Reshaping a nanobody against a cyanobacterial L,D-transpeptidase domain

The surface covered by this nanobody consisted mostly of loops, with a short strand and part of a helix, and it mixed aromatic side chains with aspartates and arginines. It belonged to an L,D-transpeptidase catalytic domain-containing protein from Cyanobacteriota.

Target sequence: MLLTRGFKQSLGSLILTASVCLLPTQTIAQAPLAAVLSPTLSAQNDTIASTVRRLEKSKRRWIEIKLSSQRLIAWEGKTPVYAVLISTGKDLTPTSPGVFAIQTRDRYARMRGADYDIADVPYTMYYDGSYAIHGAYWHHNFGTPVSHGCVNVAVNHARWLFNWATIGTPVVVR

Starting nanobody: QVQLVESGGGLVQAEGSLRLSCLVSGDSFEYSLLGWYRQAPGKQREFVARIIGGDDIDYADSVRGRFTISKDNSKKTLYLQMGSLQPEDTAVYYCRLQTLRSYWGQGTQVTVSS

Co-folded model of the target and the binder:
Amino acid sequence: MLLTRGFKQSLGSLILTASVCLLPTQTIAQAPLAAVLSPTLSAQNDTIASTVRRLEKSKRRWIEIKLSSQRLIAWEGKTPVYAVLISTGKDLTPTSPGVFAIQTRDRYARMRGADYDIADVPYTMYYDGSYAIHGAYWHHNFGTPVSHGCVNVAVNHARWLFNWATIGTPVVVR
Amino acid sequence: QVQLVESGGGLVQAEGSLRLSCLVSGDSFEYSLLGWYRQAPGKQREFVARIIGGDDIDYADSVRGRFTISKDNSKKTLYLQMGSLQPEDTAVYYCRLQTLRSYWGQGTQVTVSS
């Protein structure tokens, strides 16, 4: 586990977050029992579908993560401009569906877990707390869910996405 | 088992050139992150250059434009071509292979005399 790194400098490409697709602050619970549990799978799916329809009618750049097919599609409105095989979370650590947006971007990020410590995870774009779309050079199992929840992309494709996307680019996982 | 063996160091005059080599055995060479680091006496090891795959390359600012990292997948050899060498480039140079963990060579000495 790694939390932060003293920051060394202001090149704008260093990071301060420890990430293993770990949720540093998952929730702030104390909600009323019945009223807050209302987002059902059906309501979430409706929200995703209405968001996709809105994005398709726009000129916005957005990213779709397709869990069942293990594909990422980069869109401009309704026009696909890039598509690649990816690897998302495995069964015990699944990648969560929903509507998100790119929050932060690091050319190199450090990611630690019980059996790994990778100081140079390239082209990392966080979209849901500690969950990110990033390059992965340590495996070639794209098309198969193998991660701890992050979206693994081959490095050359991650570089393209990193240069194409900006902070605020929508990320739709379904 | 992964092994990294550096070679090509030596004594060279300022403004001279050297080419370092690193032979890698064991793990996948072609797709991994490979890099050069250096350590001068009394200093911490510092980044010099890295290559991911075939064409994702980055350099420390202090060597950009003077050093060139490259590799030969068929020979499983990483290279560092060092030009316009200065006395402050004097250090032990280490080869690194990064997978889920880091592997390091034993180092090769580069000494640049004025």

All structures here were predicted, and every outcome was computed from them, not measured. Residues are numbered sequentially along each chain, not by an antibody scheme. Each mutant was made from the current lead, the best design up to that point, and compared with it.

1. The first mutant changed isoleucine 52 to arginine in CDR2 and leucine 100 to valine in CDR3. Ile52 had rested against the target's Pro122, Tyr137 and Val155. Leu100 had contacted the target's Tyr116, Ile118 and Trp138 and shared a backbone hydrogen bond with Asp117. Owing to these replacements, the predicted complex weakened greatly, and the starting design stayed. No reliable arrangement emerged. A charge may have been costly in the nonpolar setting of position 52, and valine may have fitted poorly at 100.

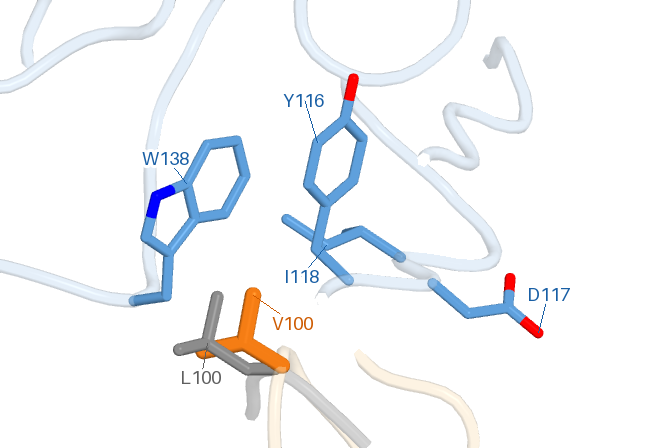
Leucine 100 to valine near the target's Tyr116, Asp117, Ile118 and Trp138, with the old side chain gray, the new one orange and target residues blue. Each close-up shows one of several predicted models, with close polar atoms joined by dashes; only those that persist from model to model count as bonds in the text.

2. Next came tyrosine 31 to isoleucine in CDR1 and glutamine 98 to asparagine in CDR3. Tyr31 had leaned on the target's His140, and Gln98 on its Tyr137. The model said the pair strengthened the interface, and this mutant became the current lead. Ile31 kept His140 and added Trp138, while the shorter Asn98 still reached Tyr137. A compact hydrophobic group between two rings was a plausible benefit, though neither replacement was tested alone.

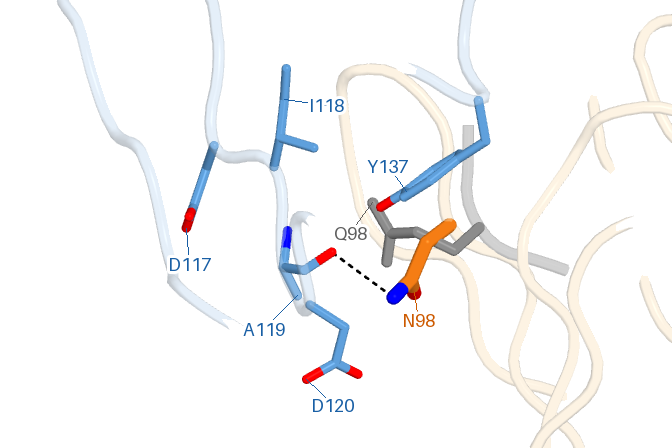
Glutamine 98 to asparagine, with the target's Asp117, Ile118, Ala119, Asp120 and Tyr137.

3. Isoleucine 31 to histidine and leucine 100 to glutamine altered two hydrophobic neighbors of the target's Trp138. Ile31 also touched His140, and Leu100 held Tyr116, Asp117 and Ile118. In the current lead, these replacements seemed unfavorable to predicted binding and were dropped. His31 hydrogen-bonded to His140 but left Trp138, and Gln100 retained only Trp138. The binder's Asp58 gained a salt bridge to the target's Arg107, but the new polar bonds apparently did not repay the lost contacts.

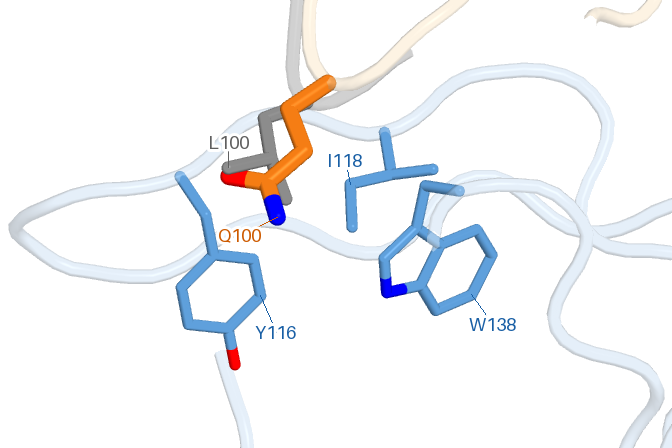
Leucine 100 to glutamine, with the target's Tyr116, Ile118 and Trp138.

4. Aspartate 55 to glycine in CDR2 accompanied leucine 100 to valine. Asp55 only grazed the target's Arg159, whereas Leu100 lay against Tyr116, Ile118 and Trp138. The mutant was expected to bind far less tightly than the current lead and was discarded. Its placement was uncertain. Valine, shared with the first mutant, may have been too short, although glycine could also have loosened CDR2.

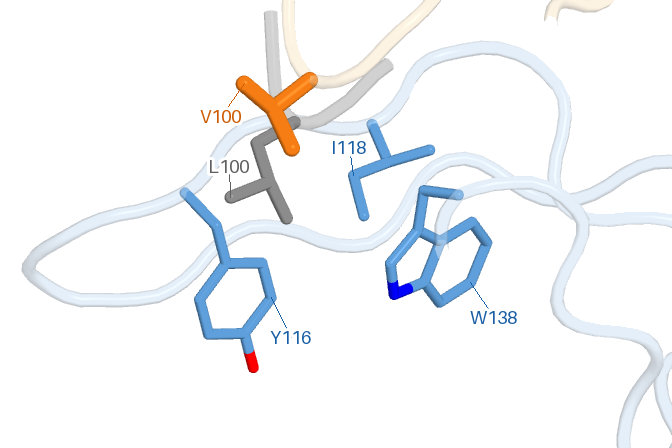
Leucine 100 to valine, with the target's Tyr116, Ile118 and Trp138.

5. This mutant combined isoleucine 31 to methionine with arginine 96 to threonine in CDR3. Ile31 sat against the target's Trp138 and His140, and Arg96 formed a salt bridge with its Asp120. Affinity was estimated to be lower than that of the current lead, which was retained. Met31 kept both contacts and added His139, but Thr96 made no lasting contact, and the binder's Asn98 left Tyr137. Removing a partner of Asp120 without supplying another was the likelier cost.

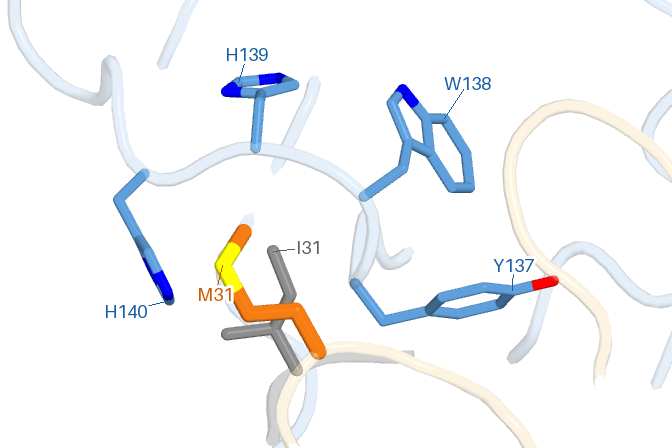
Isoleucine 31 to methionine, with the target's Tyr137, Trp138, His139 and His140.

6. Leucine 33 to methionine in CDR1 was joined by leucine 100 to phenylalanine. Leu33 touched the target's Asp120 and Tyr137, and Leu100 its Tyr116, Ile118 and Trp138. The mutant was predicted to be a much weaker binder than the current lead and went no further. No trustworthy complex was obtained. Both new residues were hydrophobic, so their length or shape may have been at fault.

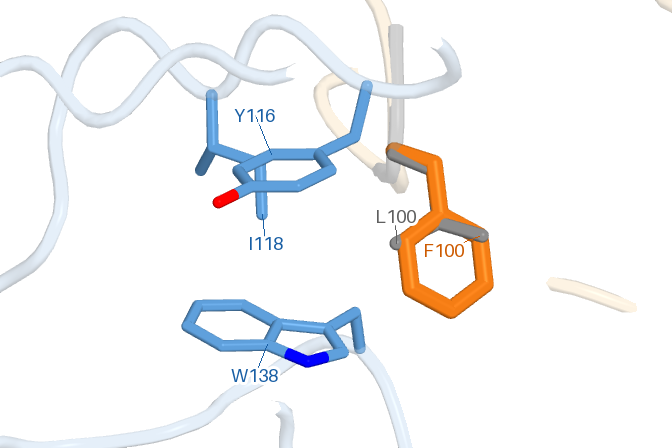
Leucine 100 to phenylalanine, with the target's Tyr116, Ile118 and Trp138.

7. The replacements here were aspartate 56 to tyrosine in CDR2 and arginine 101 to tyrosine in CDR3. Asp56 bridged the target's Arg107 and Arg159 and hydrogen-bonded to Tyr123, while Arg101 brushed Asp115, Tyr116 and Asp117. With these changes the modelled complex weakened sharply, so the current lead stood. The model could not settle on a binding position, plausibly because a neutral ring could not replace a carboxylate between two arginines.

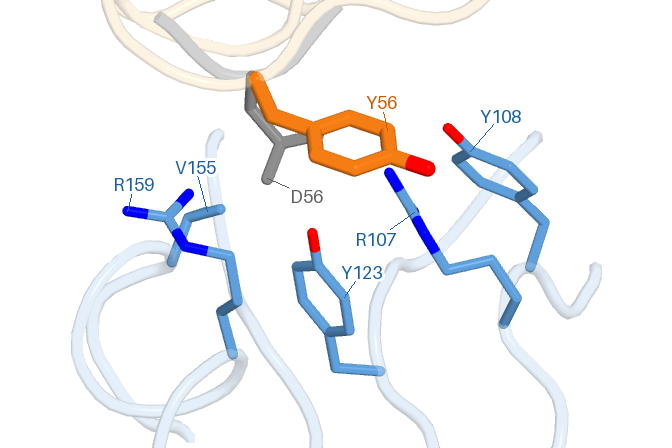
Aspartate 56 to tyrosine, overlaid on the earlier design's pose, with the target's Arg107, Tyr108, Tyr123, Val155 and Arg159.

8. Serine 32 to valine in CDR1 came with arginine 50 to tryptophan in CDR2. Ser32 skimmed the target's Tyr137, while Arg50 lay against Tyr108 and formed a salt bridge with Asp120. The model said the interface became much weaker, and neither replacement was kept. The docking was too uncertain to interpret, but tryptophan would have removed a charge partner of Asp120 and added rigid bulk.

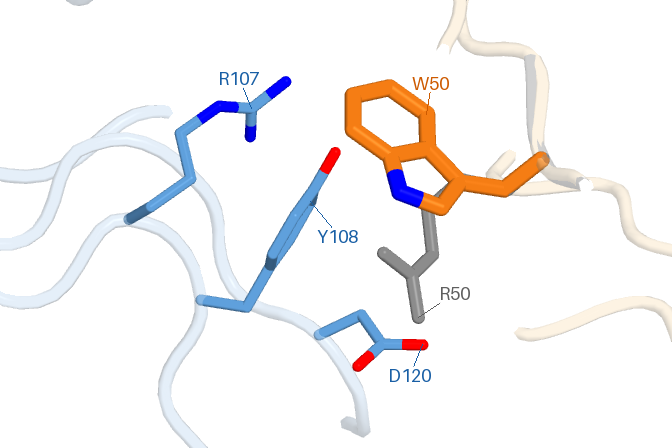
Arginine 50 to tryptophan, superimposed on the earlier design's pose, with the target's Arg107, Tyr108 and Asp120.

9. Aspartate 56 to tyrosine was then paired with arginine 96 to histidine. Asp56 had salt bridges to the target's Arg107 and Arg159, and Arg96 had one to Asp120. The combination appeared highly unfavorable to predicted binding and was set aside. No dependable structure resulted. Histidine is short and mostly uncharged, so the mutant probably gave up charge pairing at both sites.

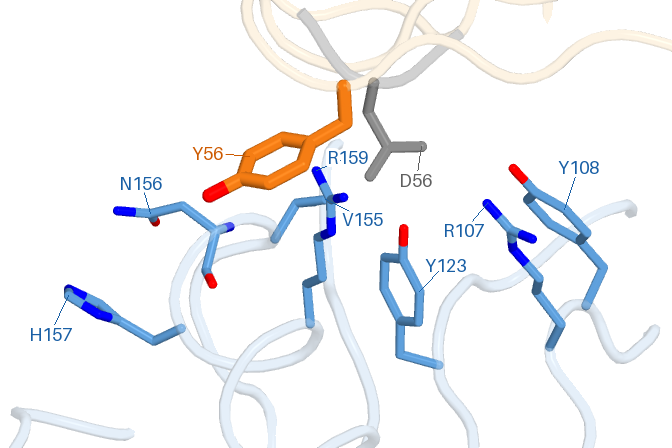
Aspartate 56 to tyrosine, with target residues including Arg107, Tyr123, Val155 and Arg159.

10. Two CDR2 acids changed together, aspartate 56 to glutamine and aspartate 58 to phenylalanine. Asp56 engaged the target's Arg107, Tyr123 and Arg159, while Asp58 had marginal contact with Tyr108. This mutant was expected to bind far more weakly than the current lead, which remained in place. Its orientation was unresolved. Glutamine can still hydrogen-bond, so the result suggested a need for negative charge here, though phenylalanine's bulk could have contributed.

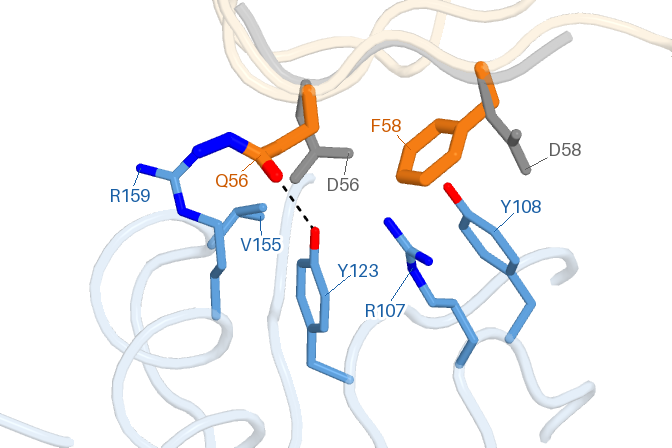
Aspartate 56 to glutamine and aspartate 58 to phenylalanine, with the target's Arg107, Tyr108, Tyr123, Val155 and Arg159.

11. Leucine 33 to serine was combined with threonine 99 to histidine in CDR3. Leu33 pressed on the target's Asp120 and Tyr137, and Thr99 lightly met Ile118, Tyr137 and Trp138. The estimated affinity was higher, making this mutant the current lead. Ser33 kept both neighbors and hydrogen-bonded to Asp120, while His99 lay against Trp138 and hydrogen-bonded to its backbone. The binder's Arg50, Ile52 and Asp56 also gained contacts, the first with Asp120 and the others with Tyr108. Meanwhile Arg96 lost its salt bridge, Asn98 left Tyr137 and Leu100 left Tyr116. A hydroxyl probably suited Asp120 better than leucine had, but the credit belonged to the pair.

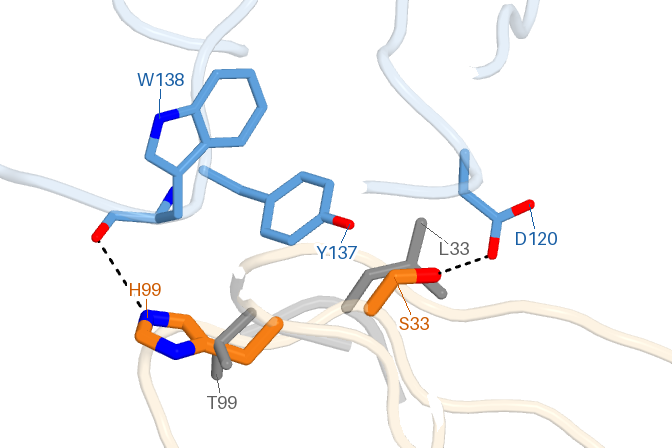
Leucine 33 to serine and threonine 99 to histidine, with the target's Asp120, Tyr137 and Trp138.

12. The next mutant carried serine 33 to isoleucine and aspartate 56 to phenylalanine. Ser33 hydrogen-bonded to the target's Asp120, and Asp56 now paired with Arg107 and hydrogen-bonded to Tyr108 and Tyr123. It was modelled as a far weaker binder than the current lead and was not carried forward. No convincing complex formed, probably because neither new side chain could make those polar bonds.

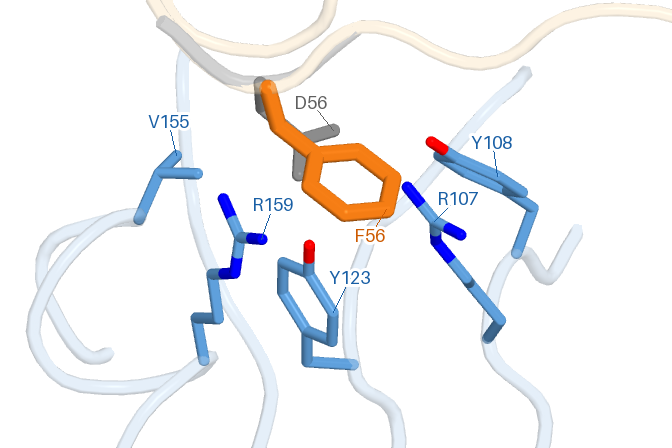
Aspartate 56 to phenylalanine, laid over the earlier design's pose, with the target's Arg107, Tyr108, Tyr123, Val155 and Arg159.

13. Serine 32 to glutamine went with aspartate 58 to asparagine. Ser32 only brushed the target's Tyr137, while Asp58 now contacted Arg107 and Tyr108, with a salt bridge to the former. Owing to this pair, the computed complex weakened greatly, and the current lead was unchanged. Gln32 remained peripheral, and the binder's Ser33 fitted less closely against Asp120. Asn58 kept both neighbors but lost the salt bridge. Because asparagine is about the size of aspartate, the missing charge was the likeliest cause.

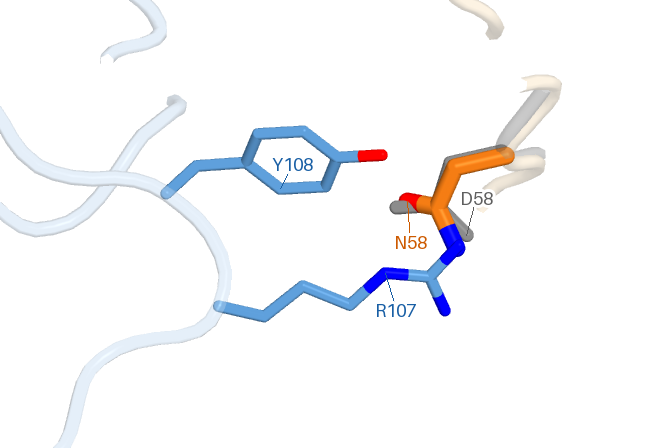
Aspartate 58 to asparagine, with the target's Arg107 and Tyr108.

14. Isoleucine 52 to lysine was tried with leucine 100 to isoleucine. Ile52 nestled against the target's Tyr108, Pro122 and Tyr137, and Leu100 touched Ile118 and bonded to the Asp117 backbone. The model said the interface weakened severely, and both replacements were dropped. The binder could not be placed reliably. As in the first mutant, a positive charge at 52 coincided with branching near the backbone at 100, and either could have disturbed the fit.

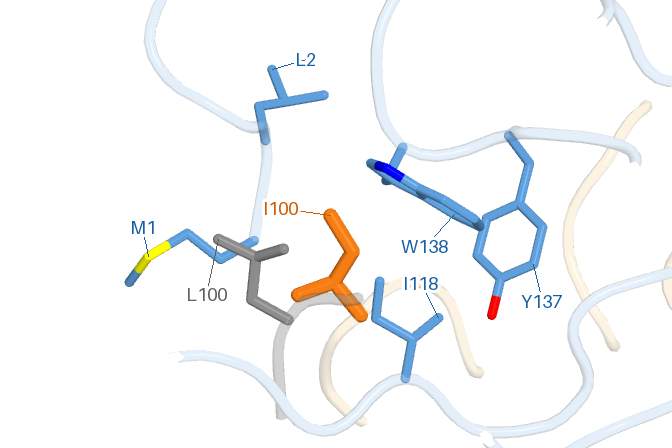
Leucine 100 to isoleucine, with the target's Met1, Leu2, Ile118, Tyr137 and Trp138.

15. Glycine 54 to proline in CDR2 and serine 102 to glycine in CDR3 changed two residues that had no persistent contact with the target. In the current lead, they seemed favorable to predicted binding, and both were kept. Pro54 still made no steady contact, and Gly102 just grazed the target's Asp117. The binder's Asn98 shifted from Ala119 to Asp120, Ser33 fitted less closely against Asp120, and Ile52 left Tyr108. These contacts did not explain the gain, which may have come from altered loop shape or stiffness.

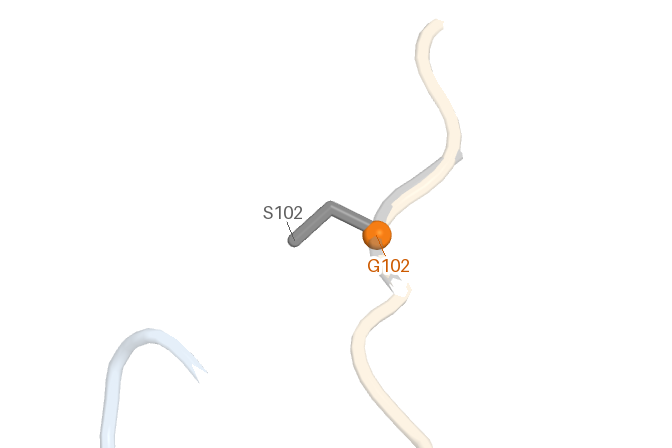
Serine 102 to glycine, with the old binder laid onto the new pose and no target residue near enough to draw.

That mutant was the best overall, with a confidently modelled interface and predicted binding far better than that of the start. It carried Ile31, Ser33, Pro54, Asn98, His99 and Gly102.

Final nanobody: QVQLVESGGGLVQAEGSLRLSCLVSGDSFEISSLGWYRQAPGKQREFVARIIGPDDIDYADSVRGRFTISKDNSKKTLYLQMGSLQPEDTAVYYCRLNHLRGYWGQGTQVTVSS

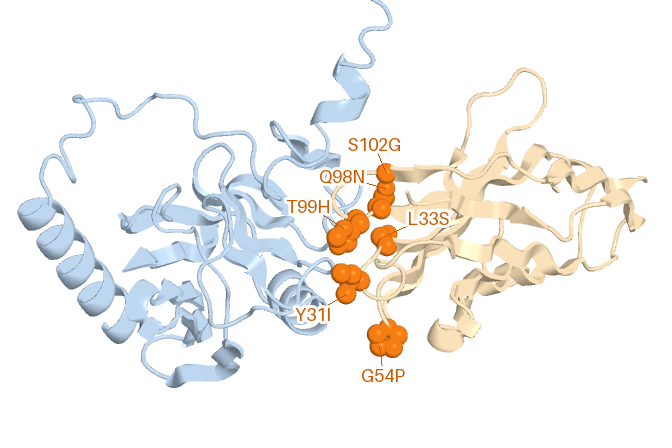
The whole final complex, with the target pale blue, the binder pale orange and side chains differing from the start as orange spheres.

Replacements always came in pairs, so single-position preferences remain inferences. The predictions favored aspartates at binder positions 56 and 58, facing the target's Arg159, Tyr123 and Arg107. Around the target's Asp120, they favored Arg50 for charge and Ser33 and Asn98 for hydrogen bonds, while the Arg96 salt bridge became dispensable once Ser33 and His99 were present. Ile52 suited the nonpolar patch of Pro122, Tyr137 and Val155. The target's Trp138 was best covered by Ile31, His99 and Leu100, the last also holding the Asp117 backbone. The predictions argued against neutralizing 56 or 58, putting a positive charge at 52 or tryptophan at 50, and exchanging Leu100, even for another hydrophobic residue.